User: The target is a DUF503 domain-containing protein from the PVC group.

Target sequence: MIIGSLSVHLSIPEARSLKDKRAVLRSMKDRARNRMNISVAEVGRQNEWKFAELAFVTVASESKAVQQRLSKLMTFVRSEPRCVVTHMETEMG

Starting minibinder: PLSRRLRRIVRAIVREYERDNGVDLDVDLDTDADTSIDVAIAELERLGGAAVSISLIELLRALRRRRRR

Folding the sequences together gives this model.
């Protein structure tokens, strides 16, 4: 089994409260979980209104499948209009 | 061996699941990790089947497999 991760740093420029940020992140996390076989969590900056750090993890028997899911996740995150991606980093192992 | 980054991410994923579902899986990635992972998998299987539970079970099984050497 191969484990891949995607770490993402986000700016949420129009968030005006932690509640606003958490609603955006909940929507993204729920959609990612429903569309892809992944686990996701907020991993940093939990108390900041306008910034977030998310991490996604996926597992598959083949590295090609992991790479395809990570590529889908990157496109998915970049397509969120309420967020600006400031950093992405992948790891496979 | 798990990277420091992957360990941090897995702990965060487990914590979010625990908060969202009101459970305590008691996962320990350092001490007795194989035992704690087996117990957590059994509890997740008992709780049943949202897609998020299935993904987490797969992750924990993959981590356990790496430690069996």
């Amino acid at each position: 089994m191969i484990i891949g991760s995607l770490s993402v740093h986000l700016s949420i420029p129009e968030a005006r409260s932690l509640k606003d940020k958490r609603a955006v992140l909940r929507s993204m996390k729920d959609r990612a979980r429903n569309r892809m076989n992944i686990s996701v969590a907020e991993v940093g900056r939990q108390n900041e209104w306008k910034f977030a750090e998310l991490a996604f993890v996926t597992v598959a028997s083949e590295s090609k499948a992991v790479q395809q899911r990570l590529s889908k996740l990157m496109t998915f995150v970049r397509s969120e209009p309420r967020c600006v991606v400031t950093h992405m980093e992948t790891e496979m192992g | 061996p798990l990277s420091r980054r992957l360990r941090r991410i897995v702990r965060a994923i487990v914590r979010e699941y625990e908060r969202d579902n009101g459970v305590d899986l008691d996962v320990d990635l350092d001490t007795d990790a194989d035992t704690s992972i087996d117990v957590a998998i059994a509890e997740l299987e008992r709780l049943g089947g949202a897609a998020v539970s299935i993904s987490l079970i797969e992750l924990l099984r993959a981590l356990r497999r790496r430690r069996r050497r």

Model: All structures and outcomes here are computed from predictions of the interface, not measured.

User: What happens with binder edits S3T, I13N, V52Q and E58I?

Model: S3 hydrogen-bonds to target E91 and E58 to target N37; I13 covers target S39, V40, A41 and V57, and V52 meets target R33. The design ranks far worse. T3 loses contact, Q52 only grazes R33, N13 touches A41 and hydrogen-bonds to S39, and I58 meets target V59. Lost packing and hydrogen bonds may both contribute.

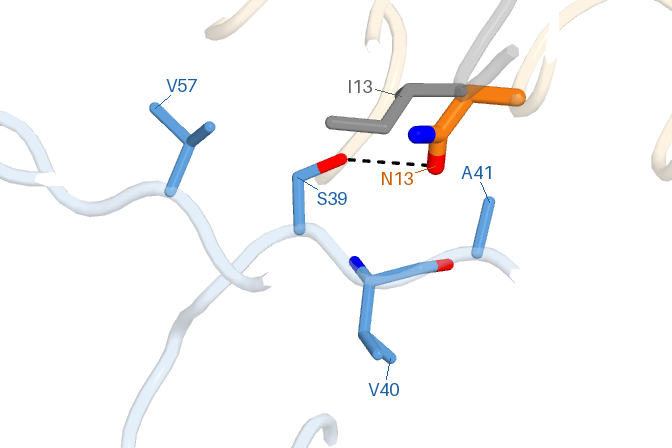
I13N near target S39, V40, A41 and V57, with the old side chain gray, the new orange and target residues blue. These views use one predicted model apiece and draw its polar contacts as dashes; only those that persist from model to model count as bonds in the text.

User: What about S55A?

Model: S55, in helix 3, touches target I38 and hydrogen-bonds to its backbone. Alanine ranks better, and this design becomes the parent for further edits. A55 rests against target N37 and I38, suggesting that a small nonpolar group suits this loop better than a hydroxyl, which is costly to bury.

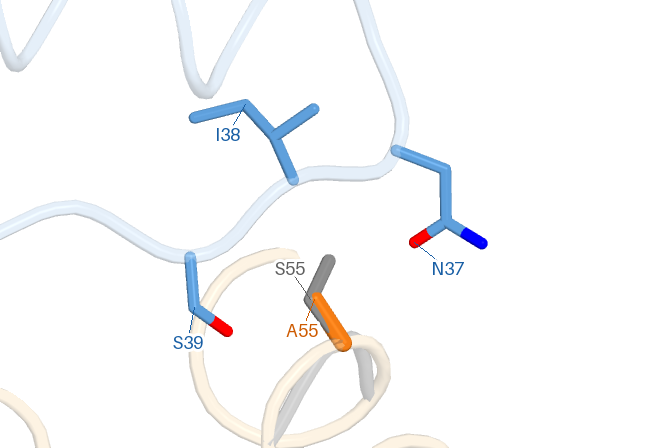
S55A beside target N37, I38 and S39.

User: And I13V?

Model: I13, in helix 1, lies across target strand residues S39, V40, A41 and V57. The ranking hardly moves, so the parent stays. The shorter valine loses V57, but binder I9 picks it up, perhaps compensating.

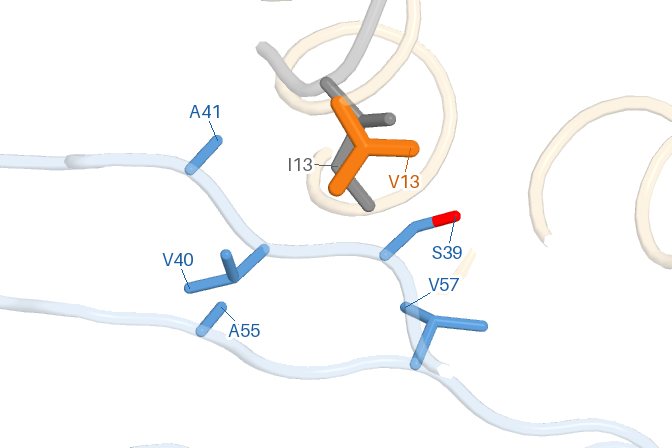
I13V with target S39, V40, A41 and V57.

User: How do R5K, I9Y, I13F and L59V fare together?

Model: R5 bonds with target S7 and E89, I9 touches target A55, I13 covers its strand patch, and L59 meets target I3, V57 and V59. This design ranks about level and is not kept. K5 pairs with target E89 and E91, Y9 adds target V43 and V57, and F13 holds the same patch, while the new valine retains only V57. Gains may offset losses.

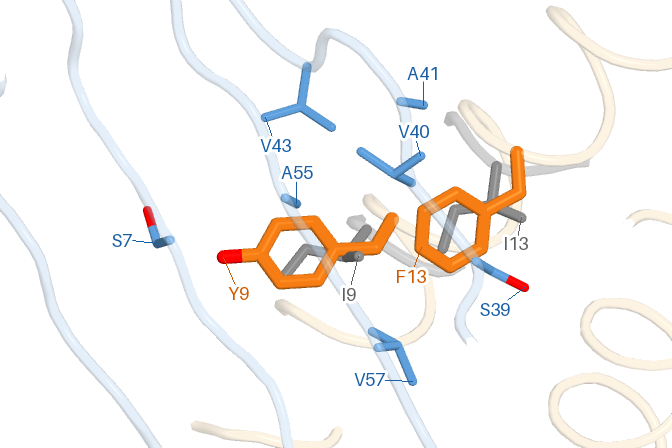
I13F and I9Y near target S39, A41, V43, A55 and V57.

User: What does L59H do?

Model: L59 sits against the target's hydrophobic I3, V57 and V59. Histidine is far inferior by the score. The binder cannot be placed reliably, so new contacts are unknown; a polar ring probably suits this greasy surface poorly.

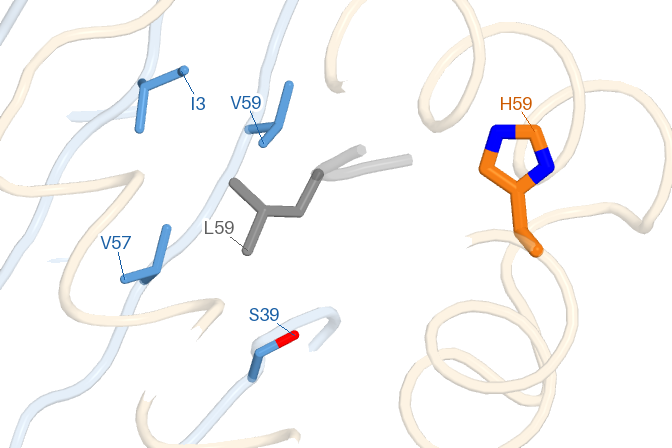
L59H laid onto the parent's pose, near target I3, V57 and V59.

User: What about I9M, V52Y, R65M and R66P?

Model: In the parent, I9 touches target A55, V52 has no stable partner, R65 grazes target M1, and R66 meets target I3. The result is roughly a tie, leaving the parent in place. M9 adds target S5 and V57, Y52 reaches target R33, and M65 leans on M1, while P66 loses contact. Extra packing evidently need not improve a design.

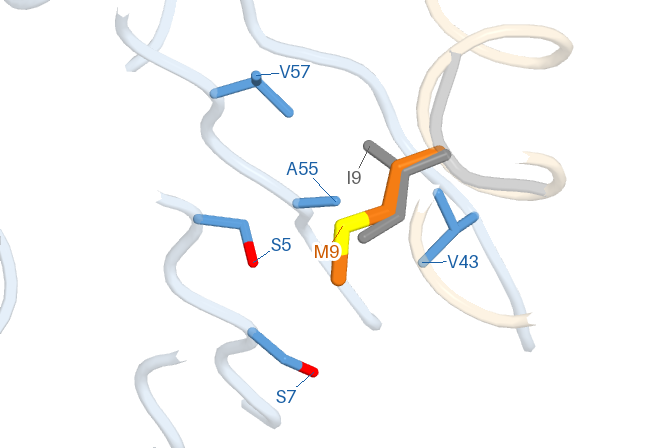
I9M among target S5, A55 and V57.

User: And L56S?

Model: L56, in helix 3, only brushes target S39. The edit ranks far worse. Serine gains hydrogen bonds to S39, while binder R8 loses its bond to the target V43 backbone. These contacts hardly explain so large a drop; leucine may support the binder's own fold.

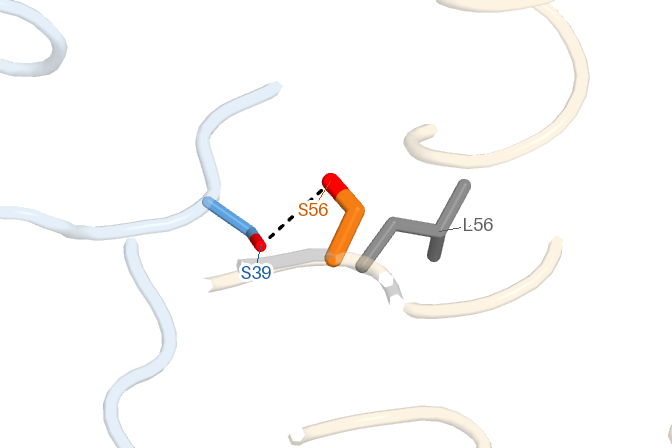
L56S beside target S39.

User: What comes of R8M, A55I, L59E and L63R?

Model: R8 bonds to the target V43 backbone, A55 touches target N37 and I38, L59 covers the hydrophobic patch, and L63 meets target I3. This design ranks far below the parent. The binder shifts, I55 takes over target I3, V57 and V59, and the other edited residues lose contact. The new charges may drive that stretch of helix off the patch.

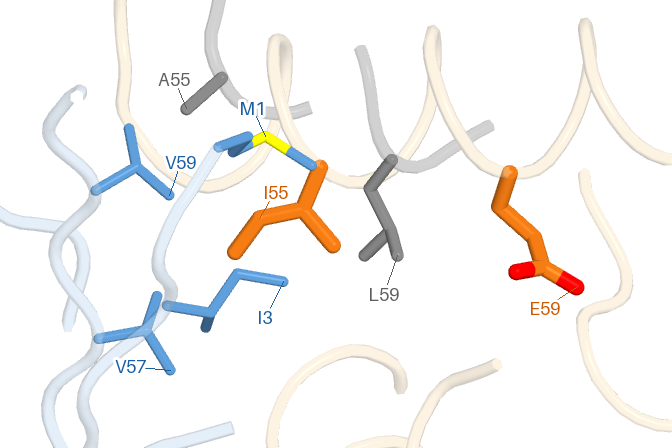
A55I and L59E near target I3, V57 and V59, with the old binder laid onto the new pose.

User: How does E16Y fare?

Model: E16, in helix 1, forms salt bridges with target K29 and R33 and touches target A41, close to the target's like-charged E42. Tyrosine ranks far worse. It keeps A41 and hydrogen-bonds to K29, but a neutral ring probably cannot replace the charge pairing.

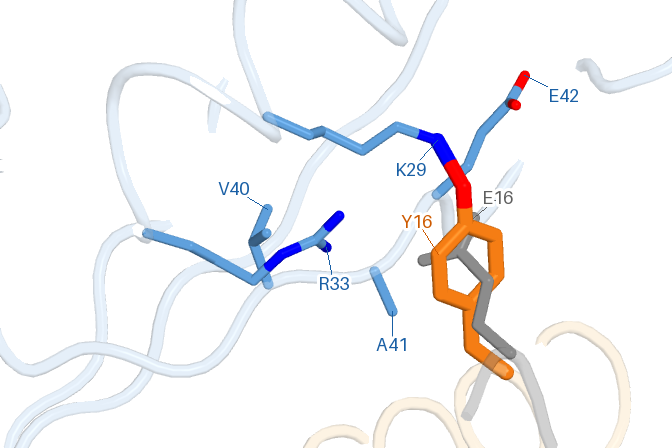
E16Y with target K29, R33, A41 and E42.

User: And E16W?

Model: The same glutamate, bridging target K29 and R33, is replaced. By the score, tryptophan is far inferior too. It merely rests against K29, again suggesting that the negative charge matters.

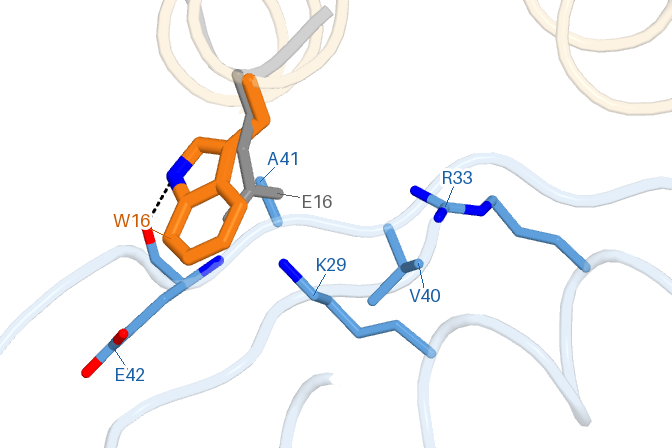
E16W with target K29, R33, A41 and E42.

User: What about N21Q, L44A, A51P and R65E?

Model: N21, L44 and A51 have no lasting target contact, and R65 skims target M1. The design ranks better and becomes the parent. E65 lies against M1 and hydrogen-bonds to its backbone, P51 grazes target R33 and N34, and Q21 and A44 stay unengaged. The M1 contact is a plausible cause, but no edit is isolated.

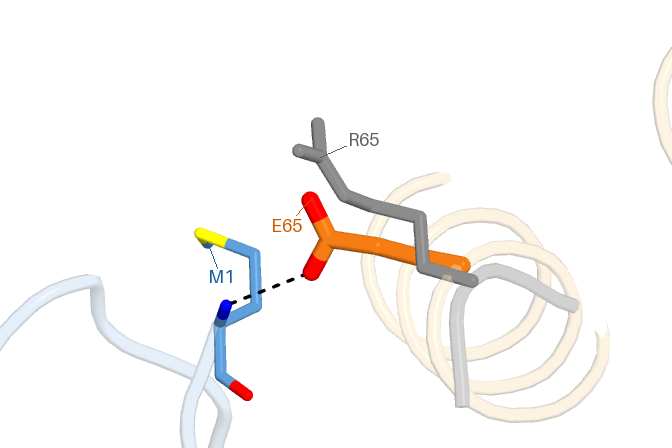
R65E beside target M1.

User: How about L6V, I9A, E16N and P51A?

Model: L6 touches target I3, I9 meets target A55, E16 pairs with target K29 and R33, and P51 brushes target R33 and N34. This combination ranks worse. All the replacements make only glancing contact, so shorter side chains and lost salt bridges probably share the blame.

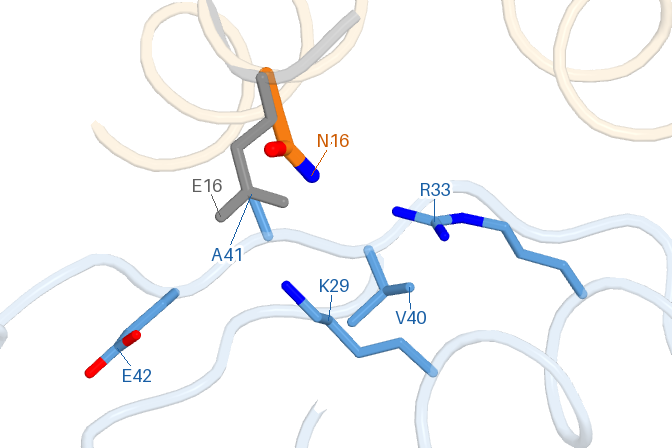
E16N near target K29, R33, V40 and A41.

User: What does I13N do alone?

Model: I13 still covers target S39, V40, A41 and V57. Asparagine is inferior by the score. It keeps those contacts and adds hydrogen bonds to S39 and the target backbone at V40, A41 and A55, though binder R8 loses its backbone bond. Burying an amide may cost more than the new bonds repay.

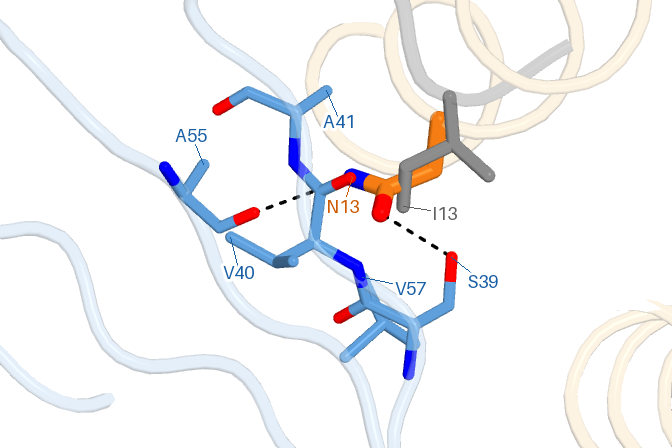
I13N with target S39, V40, A41, A55 and V57.

User: And I9V, I13Y, E16W and P51N?

Model: I9 meets target A55, I13 the strand patch, E16 target K29 and R33, and P51, lightly, target R33 and N34. The design ranks far worse, with no dependable placement to read contacts from. E16W, already damaging alone, is a likely contributor.

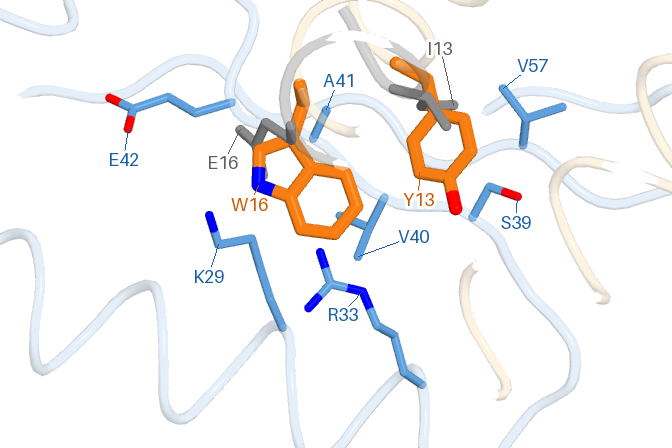
I13Y and E16W with target K29, R33, S39, A41 and V57.

User: What about V14I?

Model: V14, in helix 1, makes no consistent target contact. The ranking is essentially unchanged, and the parent stays. Isoleucine finds no target partner either, which probably explains the indifference.

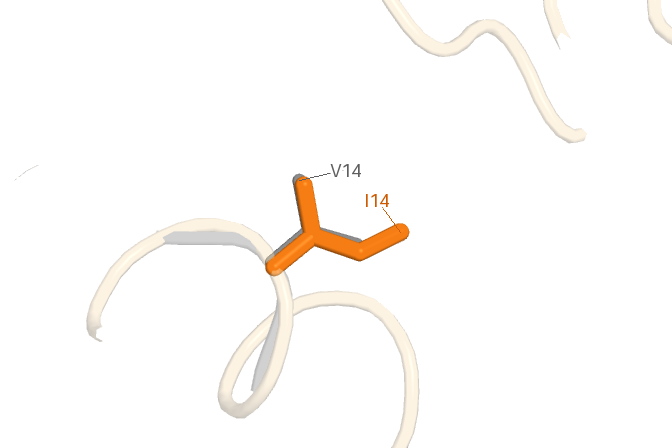
V14I, with no target residue close enough to draw.

User: What happens with I13K, A55K, L63E and E65H?

Model: I13 covers the strand patch, while A55, L63 and E65 touch target I38, I3 and M1, respectively. The result is far inferior by the score. The binder's position is uncertain; putting charges against largely nonpolar surfaces is the likely problem.

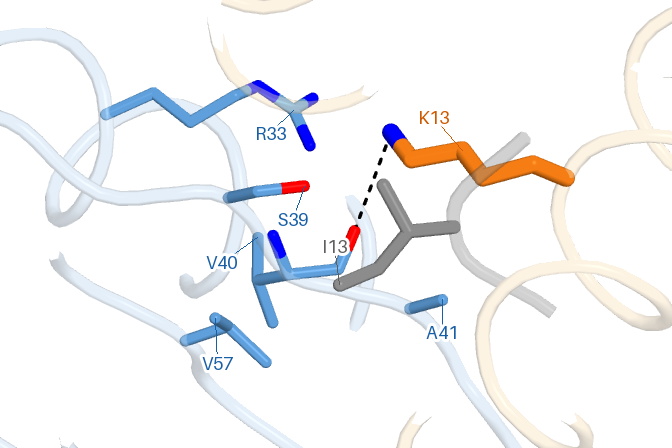
I13K near target S39, V40, A41 and V57.

User: And L6K, I9Y, E16P and E65D?

Model: L6, I9 and E65 touch target I3, A55 and M1, respectively, and E16 bridges target K29 and R33. This design ranks far worse. K6 hydrogen-bonds to the I3 backbone and Y9 to target S7, but P16 and D65 disengage. Lost salt bridges probably hurt, and proline may also distort helix 1.

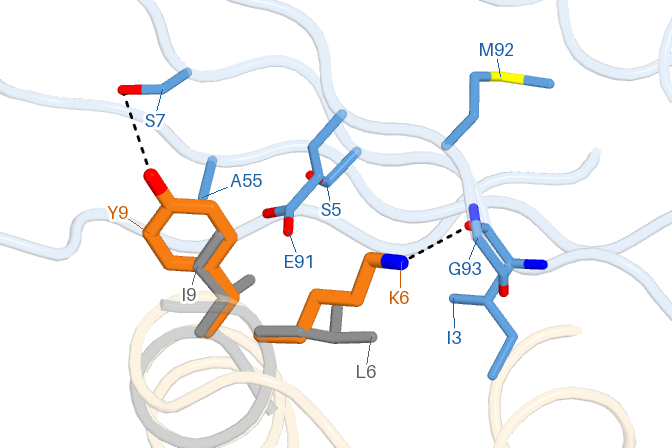
I9Y and L6K near target I3, S5, S7, A55 and E91.

User: Which design is best overall, and what does this target want?

Model: The best carries S55A, N21Q, L44A, A51P and R65E. It ranks better than the start and has a confidently predicted interface.

Final sequence: PLSRRLRRIVRAIVREYERDQGVDLDVDLDTDADTSIDVAIAEAERLGGAPVSIALIELLRALRERRRR

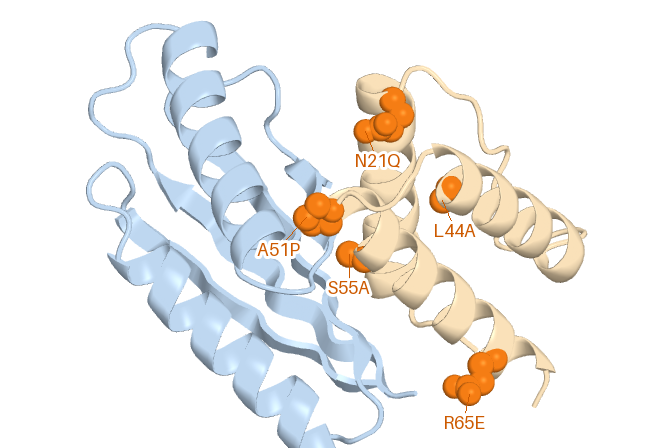
The final complex, target pale blue and binder pale orange, with side chains that differ from the start as orange spheres.

The predictions favor a nonpolar center: binder I13 over target S39, V40, A41 and V57, and binder L59 on target V57 and V59, flanked by the binder's L6, I9, A62 and L63. Valine is tolerated at position 13, and larger side chains at 9 and 13 pass in some combinations. Alanine is preferred over serine at binder position 55, and leucine over serine at 56.

Around that center, they favor binder E16 paired with target K29 and R33 and, less certainly, binder E65 beside target M1. They disfavor aromatic replacements for E16 and polar or charged residues at binder positions 13 and 59, even when new hydrogen bonds form.